Designing a minibinder against FolD

The target is the bifunctional protein FolD from Eubacteriales Family XIII Incertae Sedis, an enzyme of folate metabolism. The site combines helical surfaces with several loops and offers hydrophobic, polar and charged side chains.

Target sequence: MHTLLKGAPVRDAIDRDIISRVDSLKKSGNVPKIATFRIGEDDGEKYYEGAIIKRAAKYGIECESVVLEEEVAQEAAEKELARLNGDDATCGIIMLMPFPKTIDSERMRSLLSPAKDIDAITDASYAKLFADDPDAFYACTAESCMEILKFYGVELKGKQVTIIGRSMRVGKPLMLMMMNANATVTVCHTRTTDENLKEACERADVVVLATGQIESYSPELFHDNQVIIDVGTGTGKDGKLAGDFDSGALDKPGMPSSLNYSPVPGGVGTVTTALLLRNIVKAAELGK

Starting binder, 64 residues: MNLSKKEVEKALKELKKSYDKSIEEIKKYSKNSKDELAKEKGWNYLFEMYEEIEEIEKKKEKRK

Here is the predicted structure of the unmutated complex.
């Protein structure tokens, strides 16, 4: 019997942790505050901004919404970011991406204060991760994988983990996070031979799928009782949201009978926004 | 949350329309861009829309 490692219970536990910690911060006179930074009127960015505002209100976190016109000059965008960087009340800044093509996004990323980099997009955040600095902020998608494993009682110390994918937002940060959690980590990717991939999956206790190759990883790769974390995002053969794991094939003869796997939707992606706001709580606690 | 039944149905219809448009936009962006951060953010935005739709649908079923 297969077990779904659903994200909603994980998110709910994180919500409760955040609310408790925000209450403690406020009792000590410290009101955590997030700033959202958006340029233009992209519908997805506006929607996510609204989602952050709603969730921040749920937690008792203050939110300043900074919105610049699509035609804003680079220098004016930089000036507004500098204001937020220097605002002692602002614990962290989320830049809603992508920016308009007229904006130098790499320049904006380089100017973001590392202390306020709650989305872990700066070089300093990656350096702190590399150094296993306890004050580091982590990319929320990668951290969601870790939180799902923790919630469902999957201990990583001494375990073999195979990560399939090497992106800057998932595979690379996750391999470091898992190594720092005392796992033995094998990193595979789309250039890994089929033979080497099969061997890496066979010996693993935990497999993470993070290549964006939708429904491309057959249950044939896996055996009973493994843990599969699916980070893939896209649409499957039926036109619906799907991940990298071909979970529809589990019904076929000869497939594993007892996998523990995270669904898409309803897995990794369900947890990320709560983790973003948890980083605000961490930032506020560090500034005490 | 003080929306009438008719207002809830209209809001849900608008959100589903926005979701359908956004999924096509992020699929296209993901194929044409090497910007990993922007791609991640696009899918994260879509997942928030998905979660809200699911919450509204869940509430409708409990309403009877």
């Amino acid at each position: 019997m297969h077990t779904l490692l659903k994200g909603a219970p994980v998110r709910d536990a994180i919500d409760r942790d955040i609310i408790s910690r925000v209450d403690s911060l406020k009792k000590s006179g410290n009101v955590p505050k997030i700033a959202t930074f958006r340029i233009g009127e992209d519908d997805g960015e506006k929607y996510y901004e609204g989602a952050i505002i709603k969730r921040a209100a749920k937690y008792g976190i203050e939110c300043e919404s900074v919105v610049l016109e699509e035609e804003v000059a680079q220098e004016a965008a930089e000036k507004e970011l500098a204001r937020l960087n220097g605002d002692d009340a602002t614990c962290g800044i989320i830049m809603l991406m992508p920016f308009p093509k007229t904006i130098d996004s790499e320049r904006m990323r380089s100017l973001l204060s590392p202390a306020k980099d709650i989305d872990a997009i700066t070089d300093a955040s990656y350096a702190k991760l590399f150094a296993d600095d306890p004050d580091a902020f982590y990319a929320c998608t990668a951290e969601s994988c870790m939180e799902i494993l923790k919630f469902y009682g999957v201990e990583l110390k001494g375990k073999q983990v195979t990560i399939i994918g090497r992106s800057m937002r998932v595979g690379k940060p996750l391999m470091l996070m898992m190594m720092n959690a005392n796992a033995t980590v094998t990193v595979c990717h789309t250039r890994t031979t089929d033979e080497n991939l099969k061997e890496a999956c066979e010996r693993a206790d935990v497999v993470v799928l993070a290549t964006g190759q939708i429904e491309s990883y057959s249950p044939e790769l896996f055996h009973d009782n493994q843990v599969i974390i699916d980070v893939g995002t896209g649409t499957g053969k039926d036109g619906k949201l799907a991940g990298d794991f071909d979970s529809g094939a589990l019904d076929k003869p000869g497939m594993p009978s007892s996998l523990n796997y995270s669904p898409v939707p309803g897995g990794v992606g369900t947890v990320t926004t709560a983790l973003l706001l948890r980083n605000i709580v961490k930032a506020a606690e560090l500034g005490k | 949350m003080n929306l009438s039944k008719k207002e809830v149905e209209k809001a849900l219809k608008e959100l589903k329309k926005s979701y359908d448009k956004s999924i096509e936009e992020i699929k296209k962006y993901s194929k044409n861009s090497k910007d990993e951060l922007a791609k991640e953010k696009g899918w994260n935005y879509l997942f928030e829309m998905y979660e809200e739709i699911e919450e509204i649908e869940k509430k409708k079923e409990k309403r009877k």

The binder meets the site through two helices, and every change below is to the binder. All structures and binding effects here are inferred by computation, not observed.

Mutant 1 combines p.Glu48Ile, p.Tyr50Phe, p.Glu51Leu and p.Glu52Asp in helix 2. Glu48 hydrogen-bonds to target Thr273 and Tyr47, Tyr50 rests on target Leu241 and Pro265, Glu51 engages target Arg11 and Thr270, and Glu52 bonds to target Tyr47. Compared with the start, this binder is predicted to grip far less firmly. Phe50 and Asp52 keep their partners, but Ile48 loses its hydrogen bonds and Leu51 has no steady contact. Hydrophobic side chains probably suit these polar partners poorly.

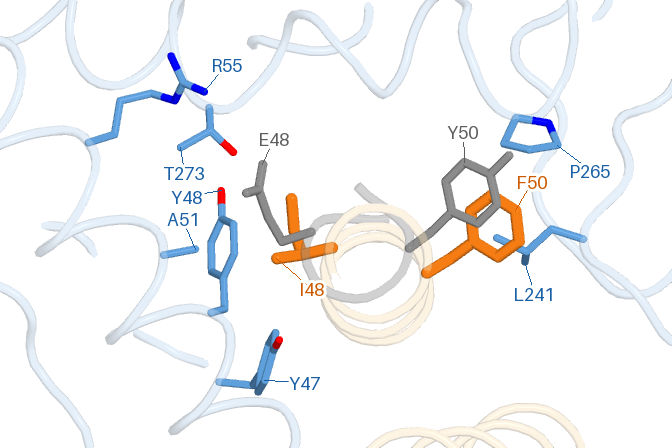
The changes p.Glu48Ile and p.Tyr50Phe near target Tyr47, Tyr48, Leu241, Pro265 and Thr273, with old side chains gray, new ones orange and target residues blue. These views use one predicted model apiece and draw its polar contacts as dashes; only those that persist from model to model count as bonds in the text.

Mutant 2, p.Glu51Asp, shortens the acid that salt-bridges to target Arg11 and hydrogen-bonds to Thr270. Think of it as a predicted upgrade to binding; it becomes the current lead. Asp51 gives up Arg11 but keeps Thr270, while binder Glu52 gains a salt bridge to target Lys54. The shorter side chain may hold the threonine with less loss of flexibility.

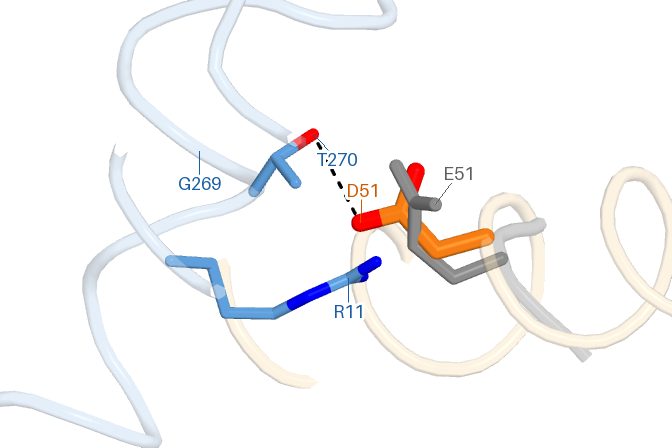
The change p.Glu51Asp beside target Arg11, Gly269 and Thr270.

Mutant 3 pairs p.Glu40Gln with p.Lys41Tyr. Glu40 engages target Thr141 and Arg169, while Lys41 touches target Met97 and salt-bridges to Asp119. Our model suggests that the pair greatly hinders recognition of the target. No reliable pose emerges, so contacts cannot explain this, although both salt-bridging charges are gone.

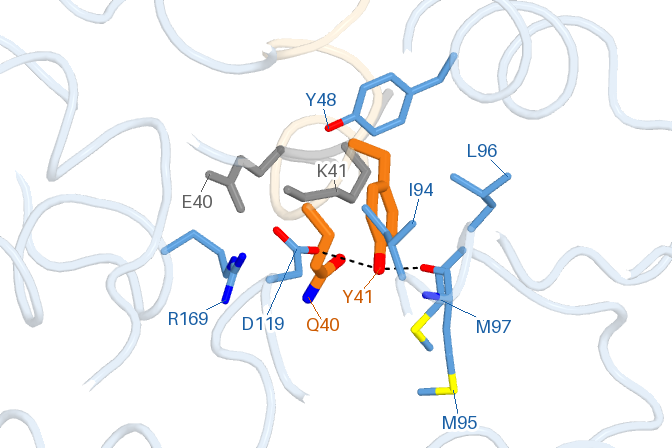
The changes p.Lys41Tyr and p.Glu40Gln with target Met97, Asp119 and Arg169.

Mutant 4 carries p.Tyr19Lys, p.Tyr29Ile, p.Ala38Phe and p.Glu52Lys. Tyr19 touches target Leu241, Tyr29 and Ala38 meet target Pro98, and Glu52 engages target Tyr47 and Lys54. The modelled complex seems far more loosely bound, with no dependable placement of the binder. Crowding at Pro98 or repulsion from Lys54 could contribute, but neither is isolated.

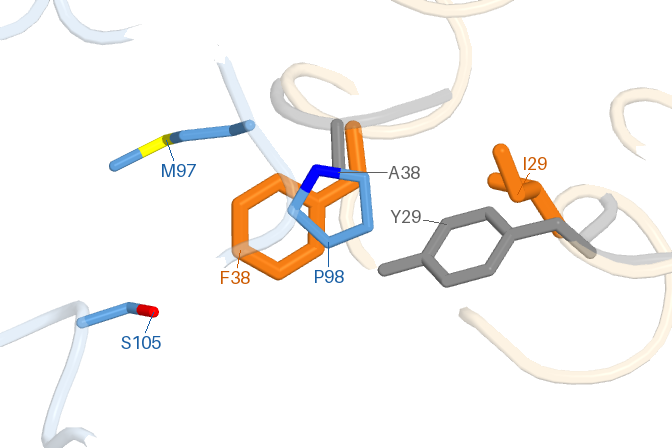
The changes p.Ala38Phe and p.Tyr29Ile near target Met97 and Pro98.

Mutant 5 makes p.Glu25Lys in helix 1 and p.Leu37Ile in helix 2. Glu25 lies near a like charge, target Asp42, and Leu37 contacts target Met97, Ile121 and Arg169. Predicted binding goes up, and this becomes the current lead. Lys25 salt-bridges to Asp42, and Ile37 trades Met97 for Arg109. Turning repulsion into attraction is a plausible reason, though either change could be responsible.

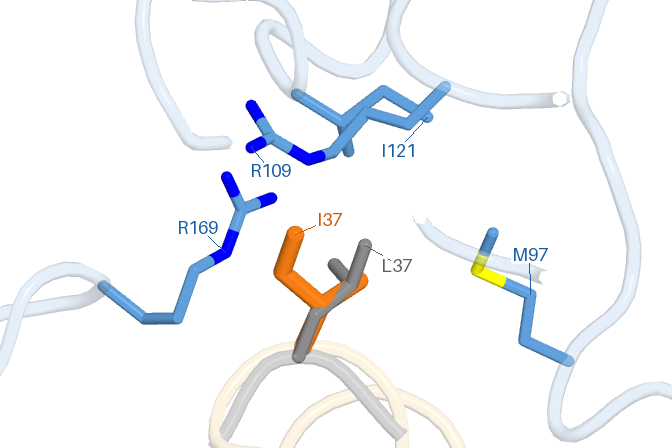
The change p.Leu37Ile among target Met97, Arg109, Ile121 and Arg169.

Mutant 6 brings p.Lys21Arg, p.Ile23Asp, p.Ile37Leu and p.Asp51Glu. Lys21 pairs with target Asp43, Ile23 covers target Thr235 and Leu241, Ile37 meets target Arg109, Ile121 and Arg169, and Asp51 holds target Thr270. These changes yield a much looser binder in the prediction. Arg21 keeps its bridge, but Asp23 only grazes Thr235, and binder Tyr19 and Trp43 also leave Leu241. A charge probably disrupts this hydrophobic patch, and the two reversions may add to the cost.

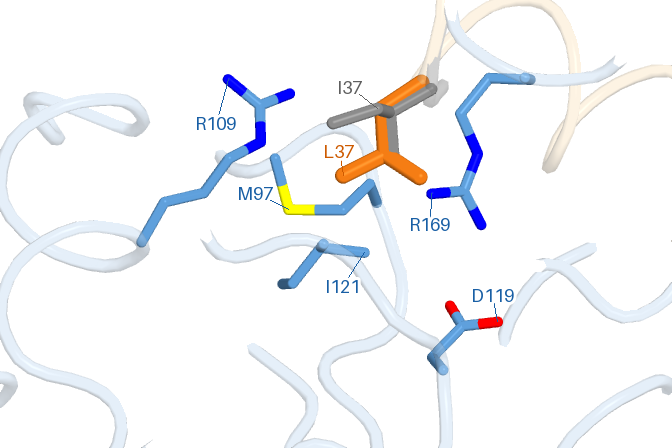
The change p.Ile37Leu among target Met97, Arg109, Ile121 and Arg169.

Mutant 7 combines p.Lys21Asn, p.Glu36Met, p.Ala38Trp and p.Asn44Leu. On the target, Lys21 pairs with Asp43, Glu36 bonds to the Met168 backbone, Ala38 touches Pro98, and Asn44 engages Thr141 and Thr272. The result is expected to grip far less firmly than the current lead. Trp38 adds Met97, but Asn21 and Met36 have no lasting partners, and Leu44 keeps only Thr272. Added bulk apparently cannot replace the lost polar bonds.

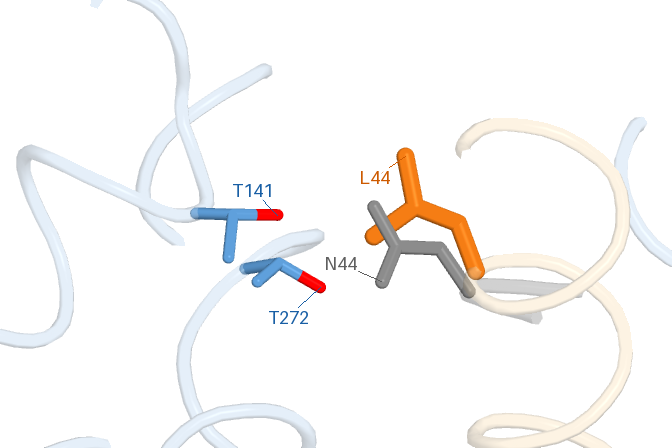
The change p.Asn44Leu beside target Thr141 and Thr272.

Mutant 8 pairs p.Trp43Ser with p.Met49Phe. Trp43 spans target Thr233, Gly234 and Leu241, and Met49 leans on target Tyr47. Think of this as a large predicted downgrade. Phe49 still meets Tyr47, but Ser43 reaches only Thr233, so the missing indole ring is the likelier cause.

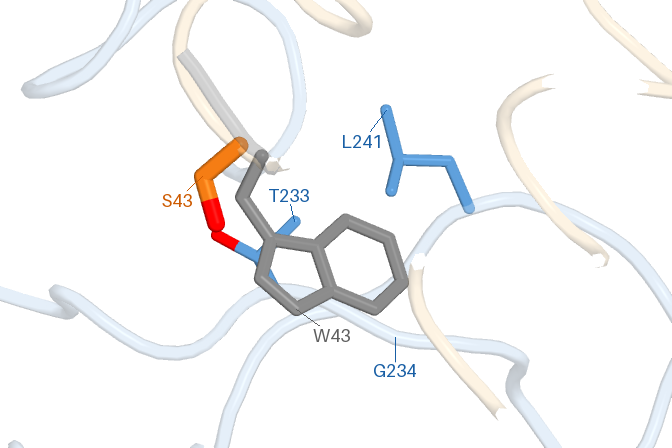
The change p.Trp43Ser against target Thr233, Gly234 and Leu241.

Mutant 9 carries p.Lys41Tyr and p.Leu46Arg. Lys41 engages target Asp119, Met97 and the Met95 backbone, whereas Leu46 only brushes target Leu241. Our model suggests that recognition is severely hindered, and it finds no trustworthy pose. Tyr41 is shared with mutant 3, though Arg46 could also disturb the binder's own packing.

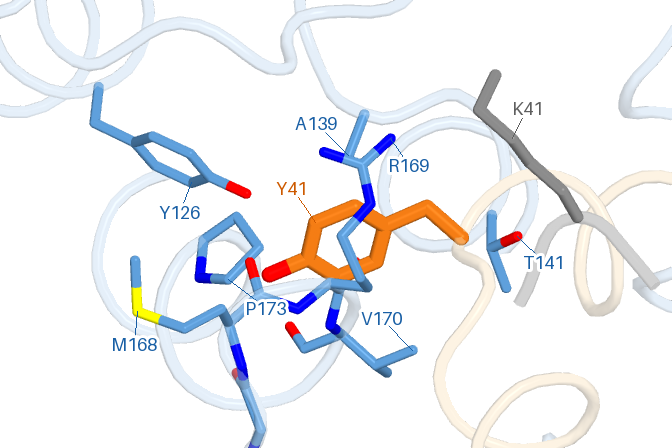
The change p.Lys41Tyr, laid onto the earlier design's pose, near target Thr141, Met168 and Arg169.

Mutant 10 makes p.Glu36Lys, p.Lys41Tyr, p.Phe47Ile and p.Tyr50Trp. On the target, Glu36 holds Ser167 and Met168, Lys41 pairs with Asp119, Phe47 covers Thr233, Leu241, Val264, Pro265 and Gly269, and Tyr50 meets Leu241 and Pro265. The computed complex seems much more loosely bound. Again a Tyr41 mutant has no reliable pose, and Lys36 may also be unwelcome near target Arg169.

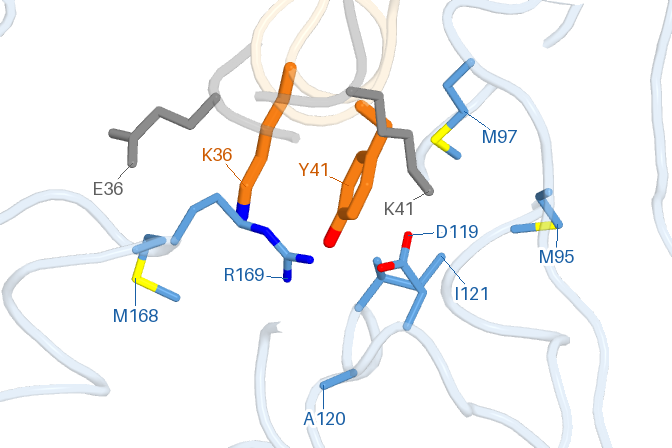
The changes p.Lys41Tyr and p.Glu36Lys, laid onto the earlier design's pose, near target Asp119, Met168 and Arg169.

Mutant 11 combines p.Ser18Leu, p.Asn44Gln, p.Phe47Ile and p.Tyr50Trp. Ser18 has no steady partner, Asn44 engages target Thr141 and Thr272, and Phe47 and Tyr50 share the patch around target Leu241 and Pro265. Predicted binding goes up, giving a new current lead. Leu18 reaches target Asp43 and Tyr47, and Gln44 hydrogen-bonds to target Tyr48 and Thr272. Ile47 keeps only Thr233 and Gly269, while Trp50 retains Leu241 and Pro265. The new contacts may explain the gain, but no change earns sole credit. Since Ile47 and Trp50 are tolerated here, mutant 10 probably suffers from position 36 or 41.

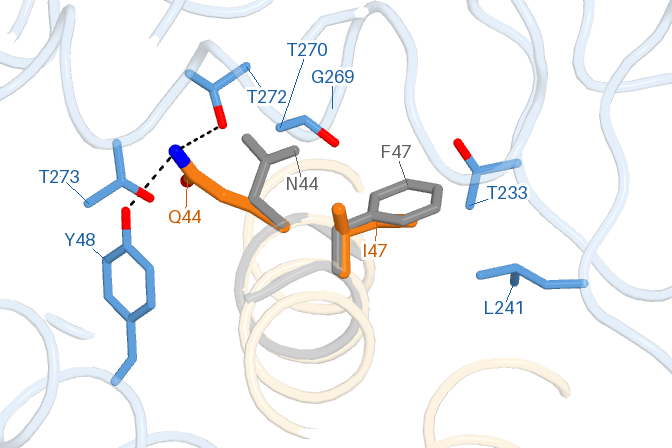
The changes p.Phe47Ile and p.Asn44Gln near target Tyr48, Thr233, Gly269 and Thr272.

Mutant 12, p.Trp43Thr, replaces the ring lying across target Thr233, Gly234 and Leu241. Applied to the current lead, it yields a looser binder in the model. Thr43 touches only Thr233, like Ser43 earlier, which suggests that this surface needs a broad side chain.

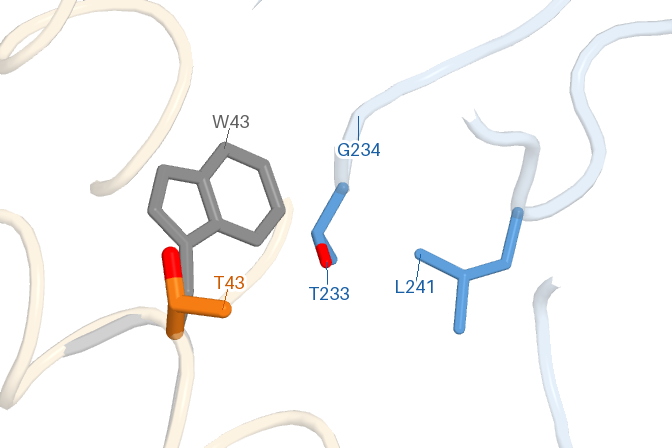
The change p.Trp43Thr against target Thr233, Gly234 and Leu241.

Mutant 13, p.Glu40Gln, neutralizes the acid that bonds to target Thr141 and salt-bridges to Arg169. This binder is predicted to grip about as firmly as the current lead, which stays in place. Gln40 hydrogen-bonds to both partners, so the charge appears dispensable. That points to Tyr41 as the trouble in mutant 3.

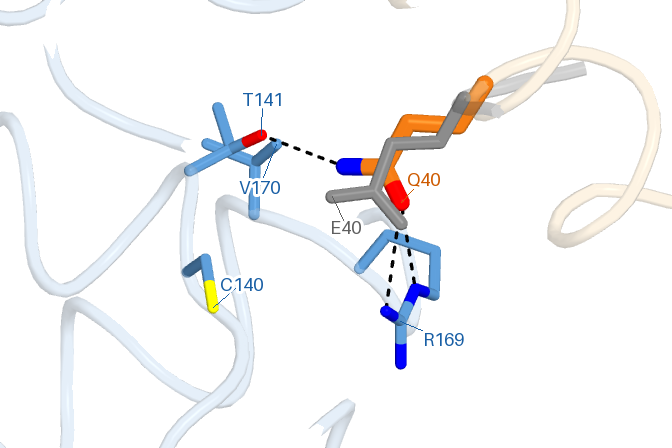
The change p.Glu40Gln beside target Thr141 and Arg169.

Mutant 14, p.Glu48Asp, shortens an acid that contacts target Tyr47, Tyr48, Ala51, Arg55 and Thr273. Think of it as roughly neutral for predicted binding; it is not carried forward. Asp48 loses the Arg55 salt bridge but keeps the hydrogen bonds to Tyr47 and Thr273. Ile48 lacked these in mutant 1, so they may matter more than the bridge.

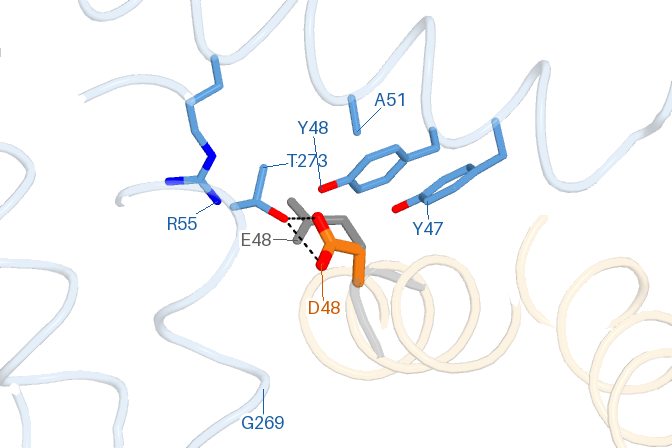
The change p.Glu48Asp near target Tyr47, Tyr48, Arg55 and Thr273.

The best design overall is mutant 11, predicted to bind far better than the start, with a confidently modelled interface. It carries p.Ser18Leu, p.Glu25Lys, p.Leu37Ile, p.Asn44Gln, p.Phe47Ile, p.Tyr50Trp and p.Glu51Asp.

Final sequence: MNLSKKEVEKALKELKKLYDKSIEKIKKYSKNSKDEIAKEKGWQYLIEMWDEIEEIEKKKEKRK

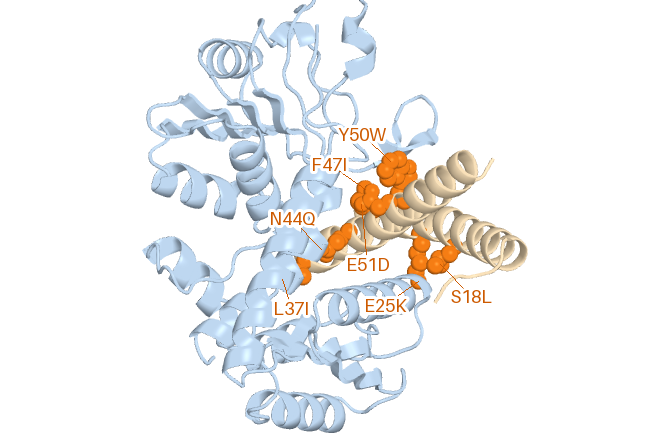
The whole final complex, with the target pale blue, the binder pale orange and side chains that differ from the start as orange spheres.

The predictions favor a binder that covers the target's Thr233 to Leu241 region and Pro265 with hydrophobic side chains: Ile23, Trp43, Ile47 and an aromatic at 50. Leu18 against target Tyr47 and Ile37 against target Ile121 fit too, though each arrives alongside other changes. Target Asp42, Asp43 and Asp119 appear to suit lysines at binder positions 25, 21 and 41.

The target's threonines seem to want hydrogen-bonding partners: Glu or Gln at 40 for Thr141, Gln44 for Thr272, Glu or Asp at 48 for Thr273, and Asp51 for Thr270. The predictions argue against shrinking Trp43. With less certainty, since these changes come in groups, they also disfavor tyrosine at 41, a charge at 23, bulk at 38, and hydrophobic replacements at 36, 44, 48 and 51.